# Interface swaps in an antibody Fv against a glutaredoxin domain protein

The starting design was an antibody Fv modelled against helices and loops of a glutaredoxin domain-containing protein from Armatimonadota. Nothing was measured experimentally: structures and binding effects alike were computational predictions.

Target sequence: MASRITLYGKPNHPDVKRLKREMKVMYVEYDVRDPAEDARARQRLADELGAVPAVPIVEVKRADGDGSVFLVNPDEPTLRQSLYSEDILSITAYWV

Starting design: VH: EVQLVQSGAEVKKPGASVKVSCKASGYTFAFYLMHWVRQAPGQGLEWMGRINPYNGNTNYAQKFQGRVTMTRDTSISTAYMELSRLRSDDTAVYYCARELGDYWGQGTLVTVSS VL: QSVLTQPPSVSEAPRQRVTISCSGSSSNIGSNDVHWYQQLPGKAPKLLIYYNDFRQAGVSDRFSGSKSGTSASLAISGLQSEDEADYYCAAIDNSLRAFVFGGGTKLTVL

This is the structural model for those sequences.
Amino acid sequence: MASRITLYGKPNHPDVKRLKREMKVMYVEYDVRDPAEDARARQRLADELGAVPAVPIVEVKRADGDGSVFLVNPDEPTLRQSLYSEDILSITAYWV
Amino acid sequence: EVQLVQSGAEVKKPGASVKVSCKASGYTFAFYLMHWVRQAPGQGLEWMGRINPYNGNTNYAQKFQGRVTMTRDTSISTAYMELSRLRSDDTAVYYCARELGDYWGQGTLVTVSS
Amino acid sequence: QSVLTQPPSVSEAPRQRVTISCSGSSSNIGSNDVHWYQQLPGKAPKLLIYYNDFRQAGVSDRFSGSKSGTSASLAISGLQSEDEADYYCAAIDNSLRAFVFGGGTKLTVL
């Protein structure tokens, strides 16, 4: 199904690689978009954040369906907090 | 510096219960799954189950259904595993492990003997 | 009877390369990623490899993992005496709805 998580950034950026690894450990699905290659992604970030940051962005669709939370290069605890707050990790037994 | 510190060794008689604790520090306890794995003397690792500390949801290996209870107290960052109706083949070291096992407790020896 | 089958023991000379096999089925390794653990004598297990071939932080690049079909392999190059340990593979099994370990392999460095 459509992912509730979008990771924005360059594929080879060290923090993009870190975020991908962390989300794989959590067993969450996510889409990847590169703002350097994707004008619509670039526009969305500019509209939502007022800029296109040089660091990765994680967009999490809100649990109530009303927009998204945008996280600027989050560390793992911050990412986990948002995924719990938006009922991604709190509802799913993402293991067996 | 993530740490998982378990309660001390226990000696139990058949038919009794044991409750092992695993106190976490150095990370946000509620955000990471906690697994329980045991190892009988000279034997391999055996997965017993896991708990999601955020909401208390559990999944137990079928072998332990009806005998194991996994709980947590988020206010003190502590997970618990209770095994009831003990028998001699429950003698083992019991481990807690975070997520895929990036951190493990030191183990708790439980000896069940008459 | 372990769901995942490992040789009970392997041995090899120092500085050589050894592989440890892990054989499963379509309900586990065939459908899910494989993880590897090292257990030194008297110690808790330690994660080495997760999701088939990712090395855990602090693990030497002498350790590598691979998966093909319903089997997985842990390779250790440049063997050292401190590599003597028990090694376990693990995966989720969809039929059992459980995490399962292999029976373990004792590595001896001769």
């Amino acid at each position: 199904m459509a992912s509730r998580i979008t990771l924005y950034g360059k594929p080879n950026h060290p923090d993009v690689k870190r975020l991908k690894r962390e989300m794989k450990v959590m067993y969450v699905e996510y889409d990847v978009r590169d703002p350097a290659e994707d004008a619509r992604a670039r526009q969305r970030l500019a509209d939502e954040l007022g800029a296109v940051p040089a660091v990765p962005i994680v967009e999490v669709k809100r649990a109530d369906g009303d927009g998204s939370v945008f996280l600027v290069n989050p560390d793992e605890p911050t990412l986990r907090q948002s995924l719990y707050s938006e009922d991604i990790l709190s509802i799913t037994a993402y293991w067996v | 510096e993530v740490q998982l510190v378990q309660s001390g060794a226990e000696v139990k008689k058949p038919g009794a219960s044991v409750k092992v604790s695993c106190k976490a520090s150095g990370y946000t306890f509620a955000f990471y799954l906690m697994h329980w794995v045991r190892q009988a003397p000279g034997q391999g690792l055996e997965w017993m189950g896991r708990i999601n500390p955020y909401n208390g949801n559990t999944n137990y290996a079928q072998k332990f259904q009806g005998r194991v209870t996994m709980t947590r107290d988020t206010s003190i960052s502590t997970a618990y595993m209770e095994l009831s109706r003990l028998r001699s083949d429950d003698t083992a070291v019991y481990y807690c492990a975070r997520e895929l096992g990036d951190y493990w407790g030191q183990g708790t020896l439980v000896t069940v003997s008459s | 009877q372990s769901v995942l089958t490992q040789p009970p023991s392997v041995s090899e000379a120092p500085r050589q390369r050894v592989t440890i096999s892990c054989s499963g089925s379509s309900s586990n390794i065939g459908s899910n990623d494989v993880h590897w653990y090292q257990q030194l004598p008297g110690k808790a297990p330690k994660l080495l490899i997760y999701y088939n071939d990712f090395r855990q932080a602090g693990v030497s690049d002498r350790f590598s993992g691979s998966k093909s079909g319903t089997s997985a392999s842990l390779a250790i190059s440049g063997l050292q005496s401190e590599d003597e340990a028990d090694y376990y593979c693990a995966a989720i099994d969809n039929s059992l709805r459980a995490f399962v370990f292999g029976g373990g392999t004792k590595l001896t460095v001769l």

Numbering is sequential along each chain. Binder residues are marked HC (heavy chain) or LC (light chain), and unmarked residues belong to the target.

HC Phe31 lay against Arg80, Gln81 and Tyr84 on one target helix, and HC Glu99 formed a salt bridge with Arg80. LC Tyr50, LC Tyr51 and LC Phe54 covered a second patch made of Arg21, Lys24, Val25 and Tyr27. Both chains gathered around Trp95 and Val96 at the target's tail.

## Round 1: tryptophan in place of LC Tyr51

Set against the starting design, tryptophan in place of LC Tyr51 was predicted to bind better. In CDR-L2, tyrosine had touched Lys24, Val25 and Tyr27 and hydrogen-bonded to the Lys24 backbone. Tryptophan rested on Lys24 and Tyr27.

HC Trp47 reached Val96, HC Leu100 reached Val25 and LC His35 hydrogen-bonded to Tyr27, while LC Asp33 lost its salt bridge to Lys24 and LC Tyr50 left Arg21. The benefit may have come from this resettling as much as from the larger ring. The variant became the working design.

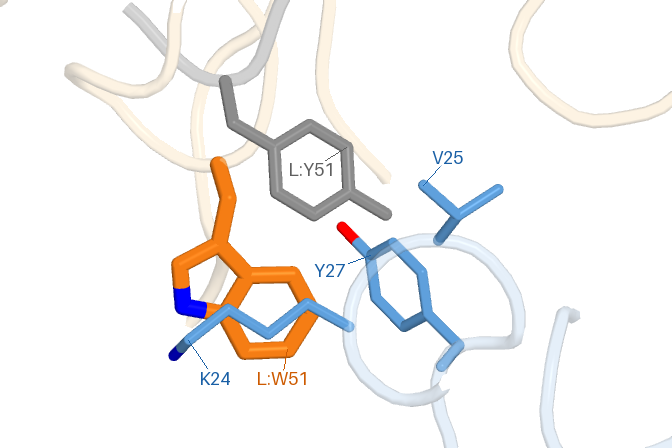
Tryptophan (orange) in place of LC Tyr51 (gray), with target Lys24, Val25 and Tyr27 in blue. Dashes in these pictures mark polar contacts in a single prediction; the text counts only contacts that most of the models share.

## Round 2: glutamine in place of HC Glu99, tyrosine in place of LC Asp33

The variant with glutamine in place of HC Glu99 and tyrosine in place of LC Asp33 showed a large loss in predicted affinity. The glutamate had paired with Arg80, and the aspartate had grazed Tyr27. The variant could not be placed reliably on the target, leaving no new contacts to explain the loss. Both swaps were dropped.

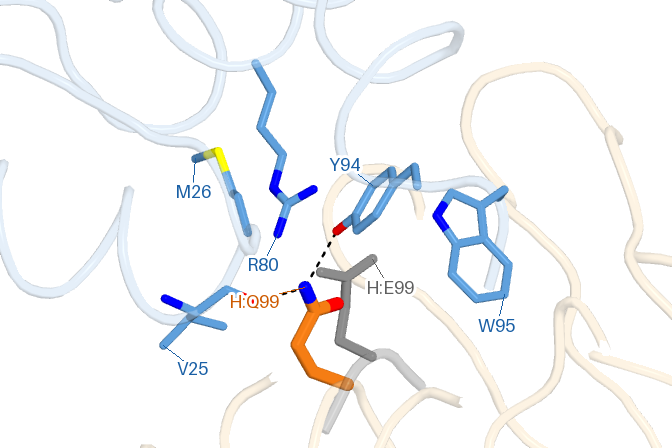
Glutamine in place of HC Glu99, with target Val25, Arg80, Tyr94 and Trp95.

## Round 3: glutamine in place of HC Asn52

Once glutamine was introduced in place of HC Asn52, the modelled interaction stayed about as strong. Both amides hydrogen-bonded from CDR-H2 to the Leu89 backbone, so the extra length apparently added little alone. LC His35 lost its packing against Tyr27. The swap was set aside.

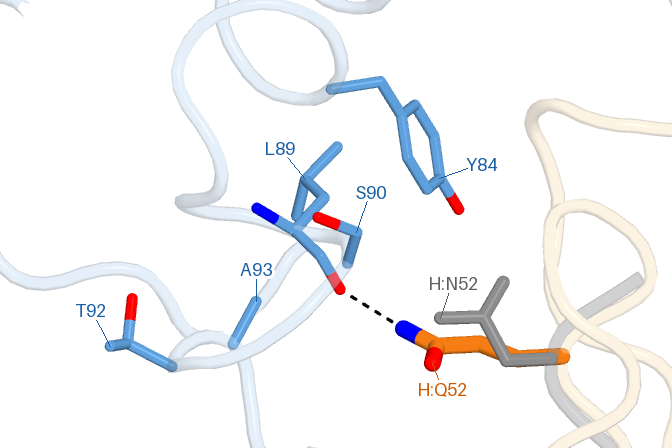
Glutamine in place of HC Asn52, with target Tyr84, Leu89, Ser90 and Ala93.

## Round 4: methionine in place of HC Tyr54, tyrosine in place of HC Asn59

Methionine in place of HC Tyr54, with tyrosine in place of HC Asn59, left predicted affinity far lower. The original tyrosine had covered Tyr84 and Ser90, and the asparagine had touched Val96. No dependable arrangement emerged for the variant. Losing a flat ring or crowding the tail could have been responsible, and neither swap was kept.

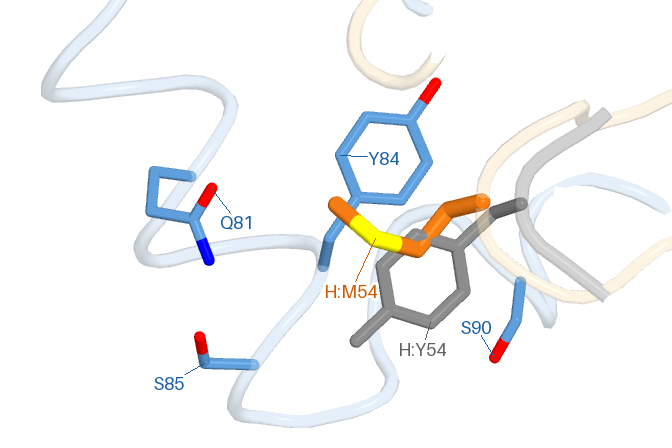
Methionine in place of HC Tyr54, with target Gln81, Tyr84, Ser85 and Ser90.

## Round 5: leucine in place of HC Phe31, glutamine in place of HC Asn52

With leucine in place of HC Phe31 and glutamine in place of HC Asn52, modelled binding moved upward. In CDR-H1, leucine retained the packing against Arg80, Gln81 and Tyr84 and added Pro77. Its backbone still bonded to Arg80, though no longer to Tyr84. Glutamine held the Leu89 bond and also touched Ser90 and Ala93. HC Tyr54 traded contact with Ser90 for a hydrogen bond to Gln81, while bonds from HC Tyr32 to Glu76 and HC Asn55 to Ser90 disappeared.

Since glutamine alone had been neutral, leucine probably drove the gain, alone or in combination, perhaps because its branched shape suited the helix surface. Both swaps entered the working design.

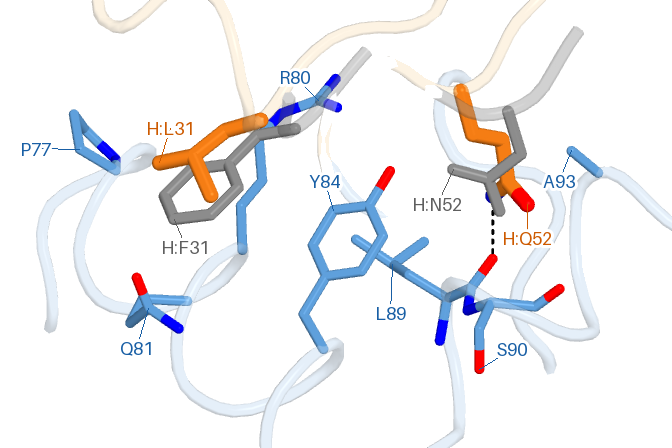
Leucine in place of HC Phe31 and glutamine in place of HC Asn52, with target Pro77, Arg80, Gln81, Tyr84 and Leu89.

## Round 6: isoleucine in place of HC Ala30

What isoleucine in place of HC Ala30 did to predicted binding was leave it much as it was. Both residues only brushed Tyr84, so the added bulk apparently found nothing to fill. Alanine stayed.

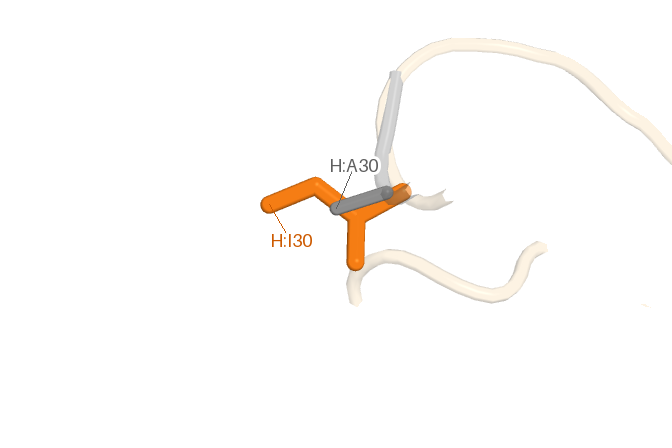
Isoleucine in place of HC Ala30, with no target residue near enough to draw.

## Round 7: glutamate in place of LC Tyr50

Against the working design, glutamate in place of LC Tyr50 was predicted to be roughly equivalent. This framework position exchanged packing against Val25 for a salt bridge with Arg21. LC Asp33 also paired with Lys24, but HC Leu100 left Val25 and Tyr27, and LC His35 lost its bond to Tyr27. The new charge pairs may merely have offset those losses. Tyrosine stayed.

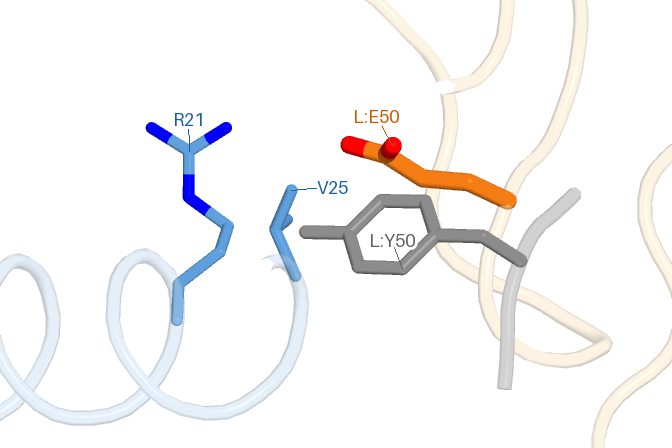
Glutamate in place of LC Tyr50, with target Arg21 and Val25.

## Round 8: valine in place of HC Leu33, glutamine in place of HC Glu99

The variant with valine in place of HC Leu33 and glutamine in place of HC Glu99 showed little change in computed affinity. Leucine had lacked a stable contact, whereas valine met Trp95 and Val96. Glutamine gave up the Arg80 salt bridge and touched Val96, and HC His35 bonded to the Trp95 backbone.

The bridge thus seemed dispensable here, possibly because tail contacts compensated. That cast some suspicion on the LC tyrosine of round 2. Neither swap was kept.

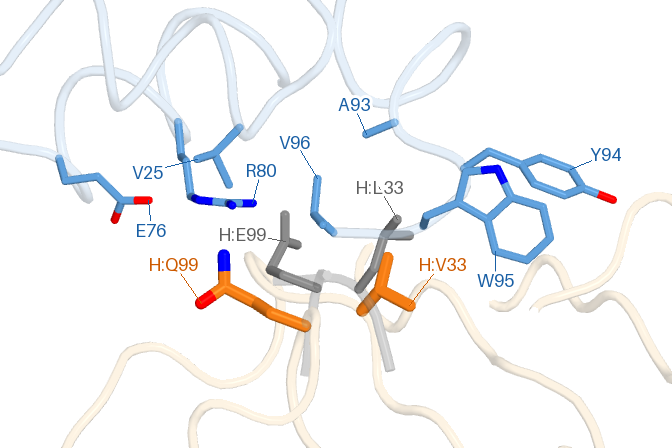
Valine in place of HC Leu33 and glutamine in place of HC Glu99, with target Arg80, Trp95 and Val96.

## Round 9: glutamate in place of HC Gln52

Once glutamate was introduced in place of HC Gln52, the predicted interaction weakened. Glutamine had bonded to the Leu89 backbone and lain against Ser90 and Ala93, but glutamate only skimmed that loop. Unlike asparagine and glutamine, a charged carboxylate cannot donate a hydrogen bond to a backbone carbonyl, which plausibly explained the loss. Glutamine stayed.

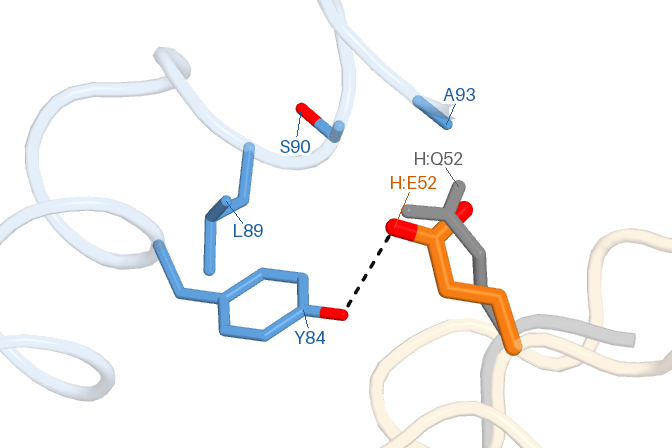
Glutamate in place of HC Gln52, with target Tyr84, Leu89, Ser90 and Ala93.

## Round 10: methionine in place of HC Leu31

It seemed that methionine in place of HC Leu31 left predicted affinity lower. Methionine still lay against Arg80, Gln81 and Tyr84 but missed Pro77, and HC Tyr54 lost its bond to Gln81. The contacts resembled those seen with phenylalanine, suggesting that leucine's shape mattered beyond simple hydrophobicity. Leucine stayed.

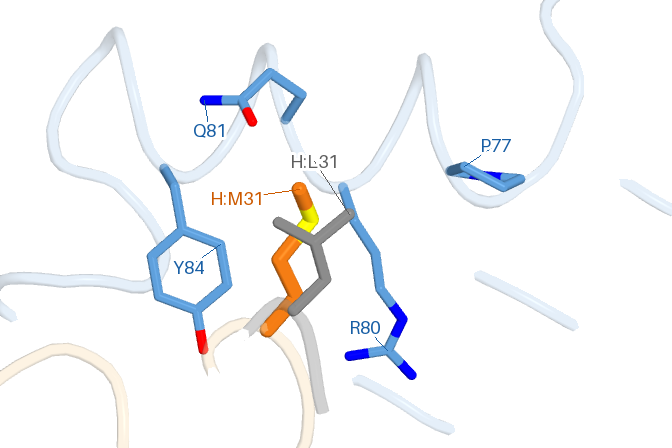
Methionine in place of HC Leu31, with target Pro77, Arg80, Gln81 and Tyr84.

## Round 11: valine in place of HC Tyr54, glycine in place of LC Phe99

With valine in place of HC Tyr54 and glycine in place of LC Phe99, modelled binding moved sharply downward. Valine still touched Tyr84 but could not bond to Gln81. The CDR-L3 phenylalanine had made no lasting target contact, and glycine scarcely reached Val96. Removing that ring may have loosened the junction between the chains, though the two effects could not be separated. Both swaps were dropped.

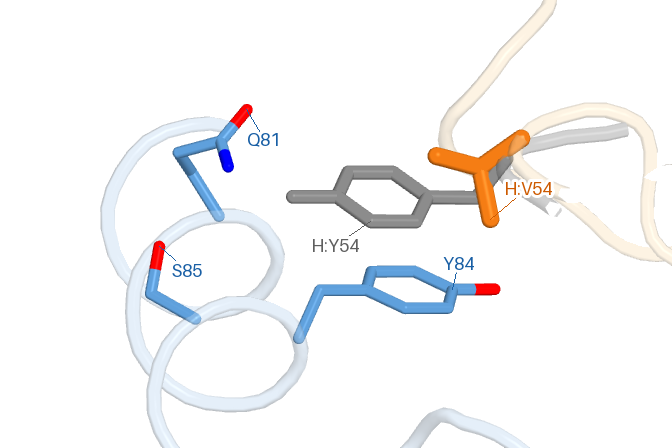
Valine in place of HC Tyr54, with target Gln81, Tyr84 and Ser85.

## Round 12: alanine in place of LC Val34, tyrosine in place of LC Trp51

The predicted effect of alanine in place of LC Val34 and tyrosine in place of LC Trp51 was to leave binding about the same. Neither valine nor alanine engaged the target steadily. Tyrosine kept tryptophan's partners, Lys24 and Tyr27, and added Val25, while HC Leu100 and LC His35 lost interactions with Tyr27. Tryptophan's earlier advantage may therefore have depended on its surroundings. The working design was unchanged.

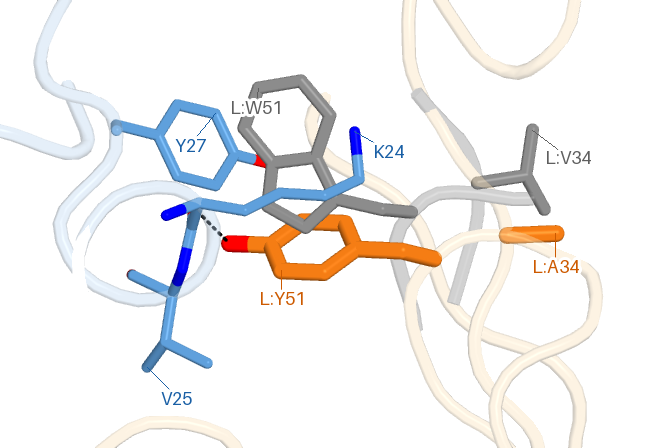
Tyrosine in place of LC Trp51 and alanine in place of LC Val34, with target Lys24, Val25 and Tyr27.

## Round 13: phenylalanine in place of HC Tyr54 and HC Asn59

Compared with the working design, phenylalanine in place of both HC Tyr54 and HC Asn59 was computed to be about equivalent. The first ring stayed on Tyr84 without the Gln81 bond. The second settled against Trp95, which asparagine had only grazed. Either the tyrosine hydroxyl mattered little or the new packing made up for it. Neither swap was kept.

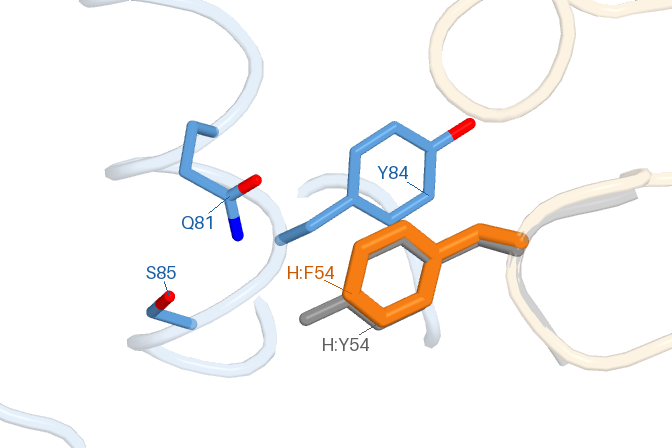
Phenylalanine in place of HC Tyr54, with target Gln81, Tyr84 and Ser85.

## Round 14: valine in place of HC Ala30

The variant with valine in place of HC Ala30 showed essentially no change in predicted affinity. Like alanine and isoleucine, valine made only glancing contact with Tyr84, consistent with a position on the interface rim. Alanine stayed.

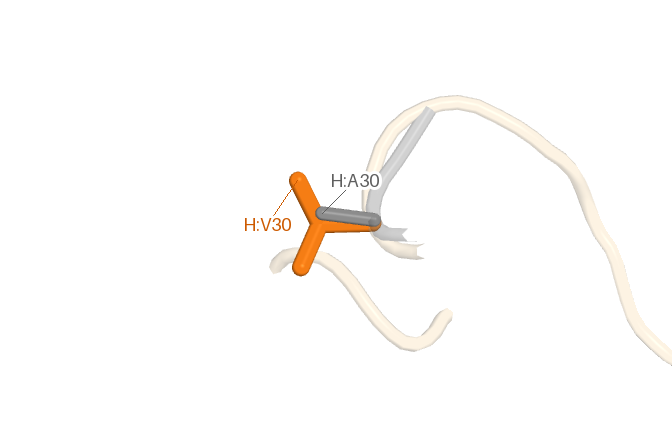
Valine in place of HC Ala30, with no target residue near enough to draw.

## Round 15: leucine in place of LC Phe54, glutamate in place of LC Ala98

Once leucine stood in place of LC Phe54 and glutamate in place of LC Ala98, the modelled interaction strengthened. Phenylalanine had covered Arg21 and Lys24, while leucine met only Lys24. Glutamate brushed Val96, where alanine had made no stable contact. HC Gln52 gained Tyr84, and LC Trp51 lost a bond to the Lys24 backbone. These contacts did not clearly explain the gain. Both swaps entered the working design, with neither credited alone.

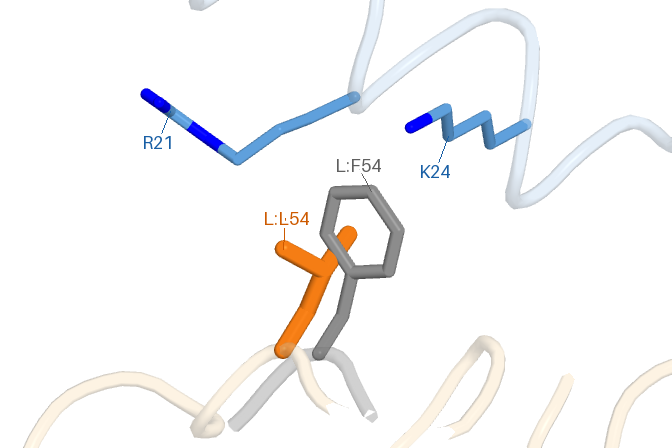
Leucine in place of LC Phe54, with target Arg21 and Lys24.

## Round 16: lysine in place of LC Asn32, glutamate in place of LC Tyr50

Lysine in place of LC Asn32, with glutamate in place of LC Tyr50, appeared to leave predicted affinity lower. Asparagine had made no steady contact, and lysine hardly reached Tyr27. Glutamate again exchanged Val25 for Arg21, while HC Glu99 and HC Leu100 also left Val25 and LC His35 lost its Tyr27 bond. Because glutamate had earlier been neutral, the cost may have come from lysine's charge near a basic patch or from the changed background. Both swaps were dropped.

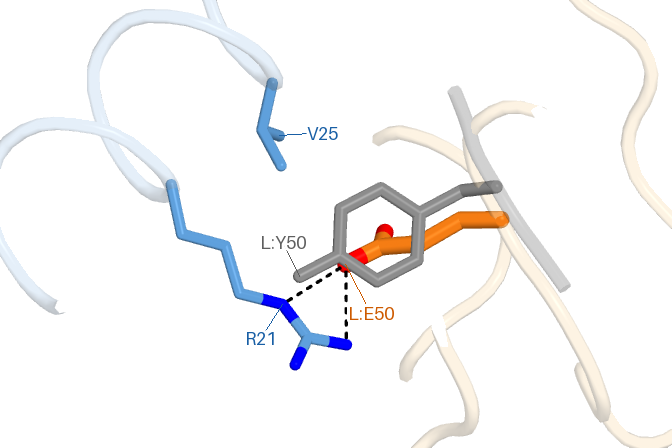
Glutamate in place of LC Tyr50, with target Arg21 and Val25.

## Round 17: aspartate in place of HC Leu31, tyrosine in place of HC Leu33

With aspartate in place of HC Leu31 and tyrosine in place of HC Leu33, modelled binding moved far downward. Aspartate stayed on Arg80 and Tyr84 but lost Pro77 and Gln81, and HC Tyr54 lost its Gln81 bond. The new tyrosine met Trp95, whereas leucine had touched Tyr94. Burying a charge in leucine's place was plausibly costly, although tyrosine's bulk may have contributed. Neither swap was kept.

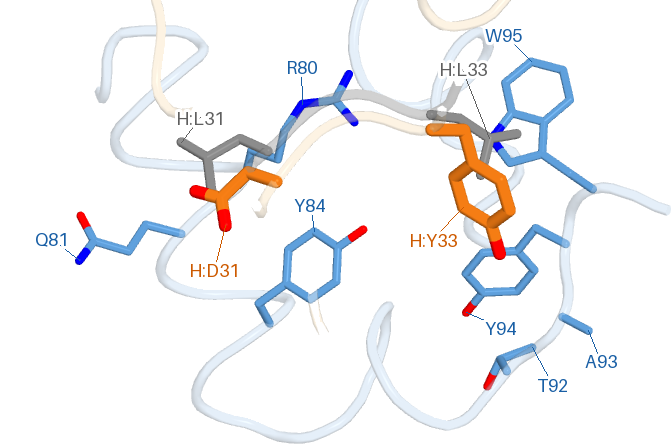
Aspartate in place of HC Leu31 and tyrosine in place of HC Leu33, with target Arg80, Gln81, Tyr84, Tyr94 and Trp95.

## The final design

The best design was the working design from round 15, carrying HC Leu31, HC Gln52, LC Trp51, LC Leu54 and LC Glu98. It was predicted to bind far better than the start, with a confidently modelled interface.

Final design: VH: EVQLVQSGAEVKKPGASVKVSCKASGYTFALYLMHWVRQAPGQGLEWMGRIQPYNGNTNYAQKFQGRVTMTRDTSISTAYMELSRLRSDDTAVYYCARELGDYWGQGTLVTVSS VL: QSVLTQPPSVSEAPRQRVTISCSGSSSNIGSNDVHWYQQLPGKAPKLLIYWNDLRQAGVSDRFSGSKSGTSASLAISGLQSEDEADYYCAAIDNSLREFVFGGGTKLTVL

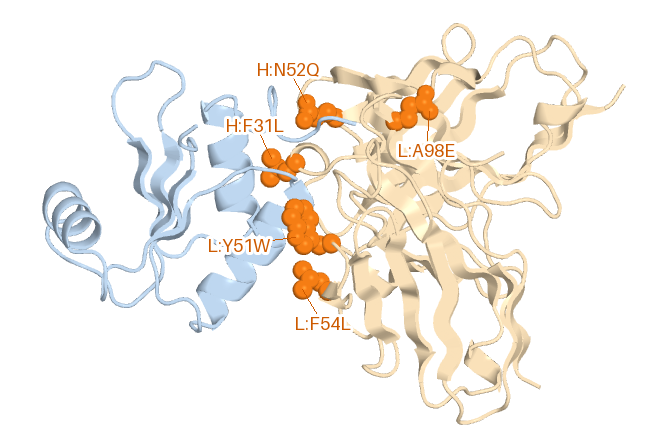
The final complex, with the target pale blue, the binder pale orange and side chains that differ from the start as orange spheres.

## What the predictions favored for this target

Along the helix from Pro77 to Tyr84, the predictions favored branched, nonpolar HC Leu31 and probably an aromatic ring like that of HC Tyr54. The Leu89 backbone suited a neutral hydrogen-bond donor such as HC Gln52. HC Glu99 paired with Arg80, although one double swap tolerated losing that bridge.

The patch around Lys24, Val25 and Tyr27 suited aromatic and aliphatic packing from LC Trp51, LC Tyr50 and HC Leu100, with a hydrogen bond from LC His35. LC Leu54 and LC Glu98 were favored as a pair. At the tail, HC Trp47 and LC Ile92 lay against Val96, while HC Arg50 and HC Asn59 bonded to its backbone.

The predictions argued against glutamate in place of HC Gln52 and methionine in place of HC Leu31. Paired swaps cautioned, less specifically, against charging HC Leu31, enlarging LC Asp33 or HC Leu33, and stripping the rings from HC Tyr54 or LC Phe99. Extra bulk at HC Ala30 and a salt bridge to Arg21 brought no predicted benefit.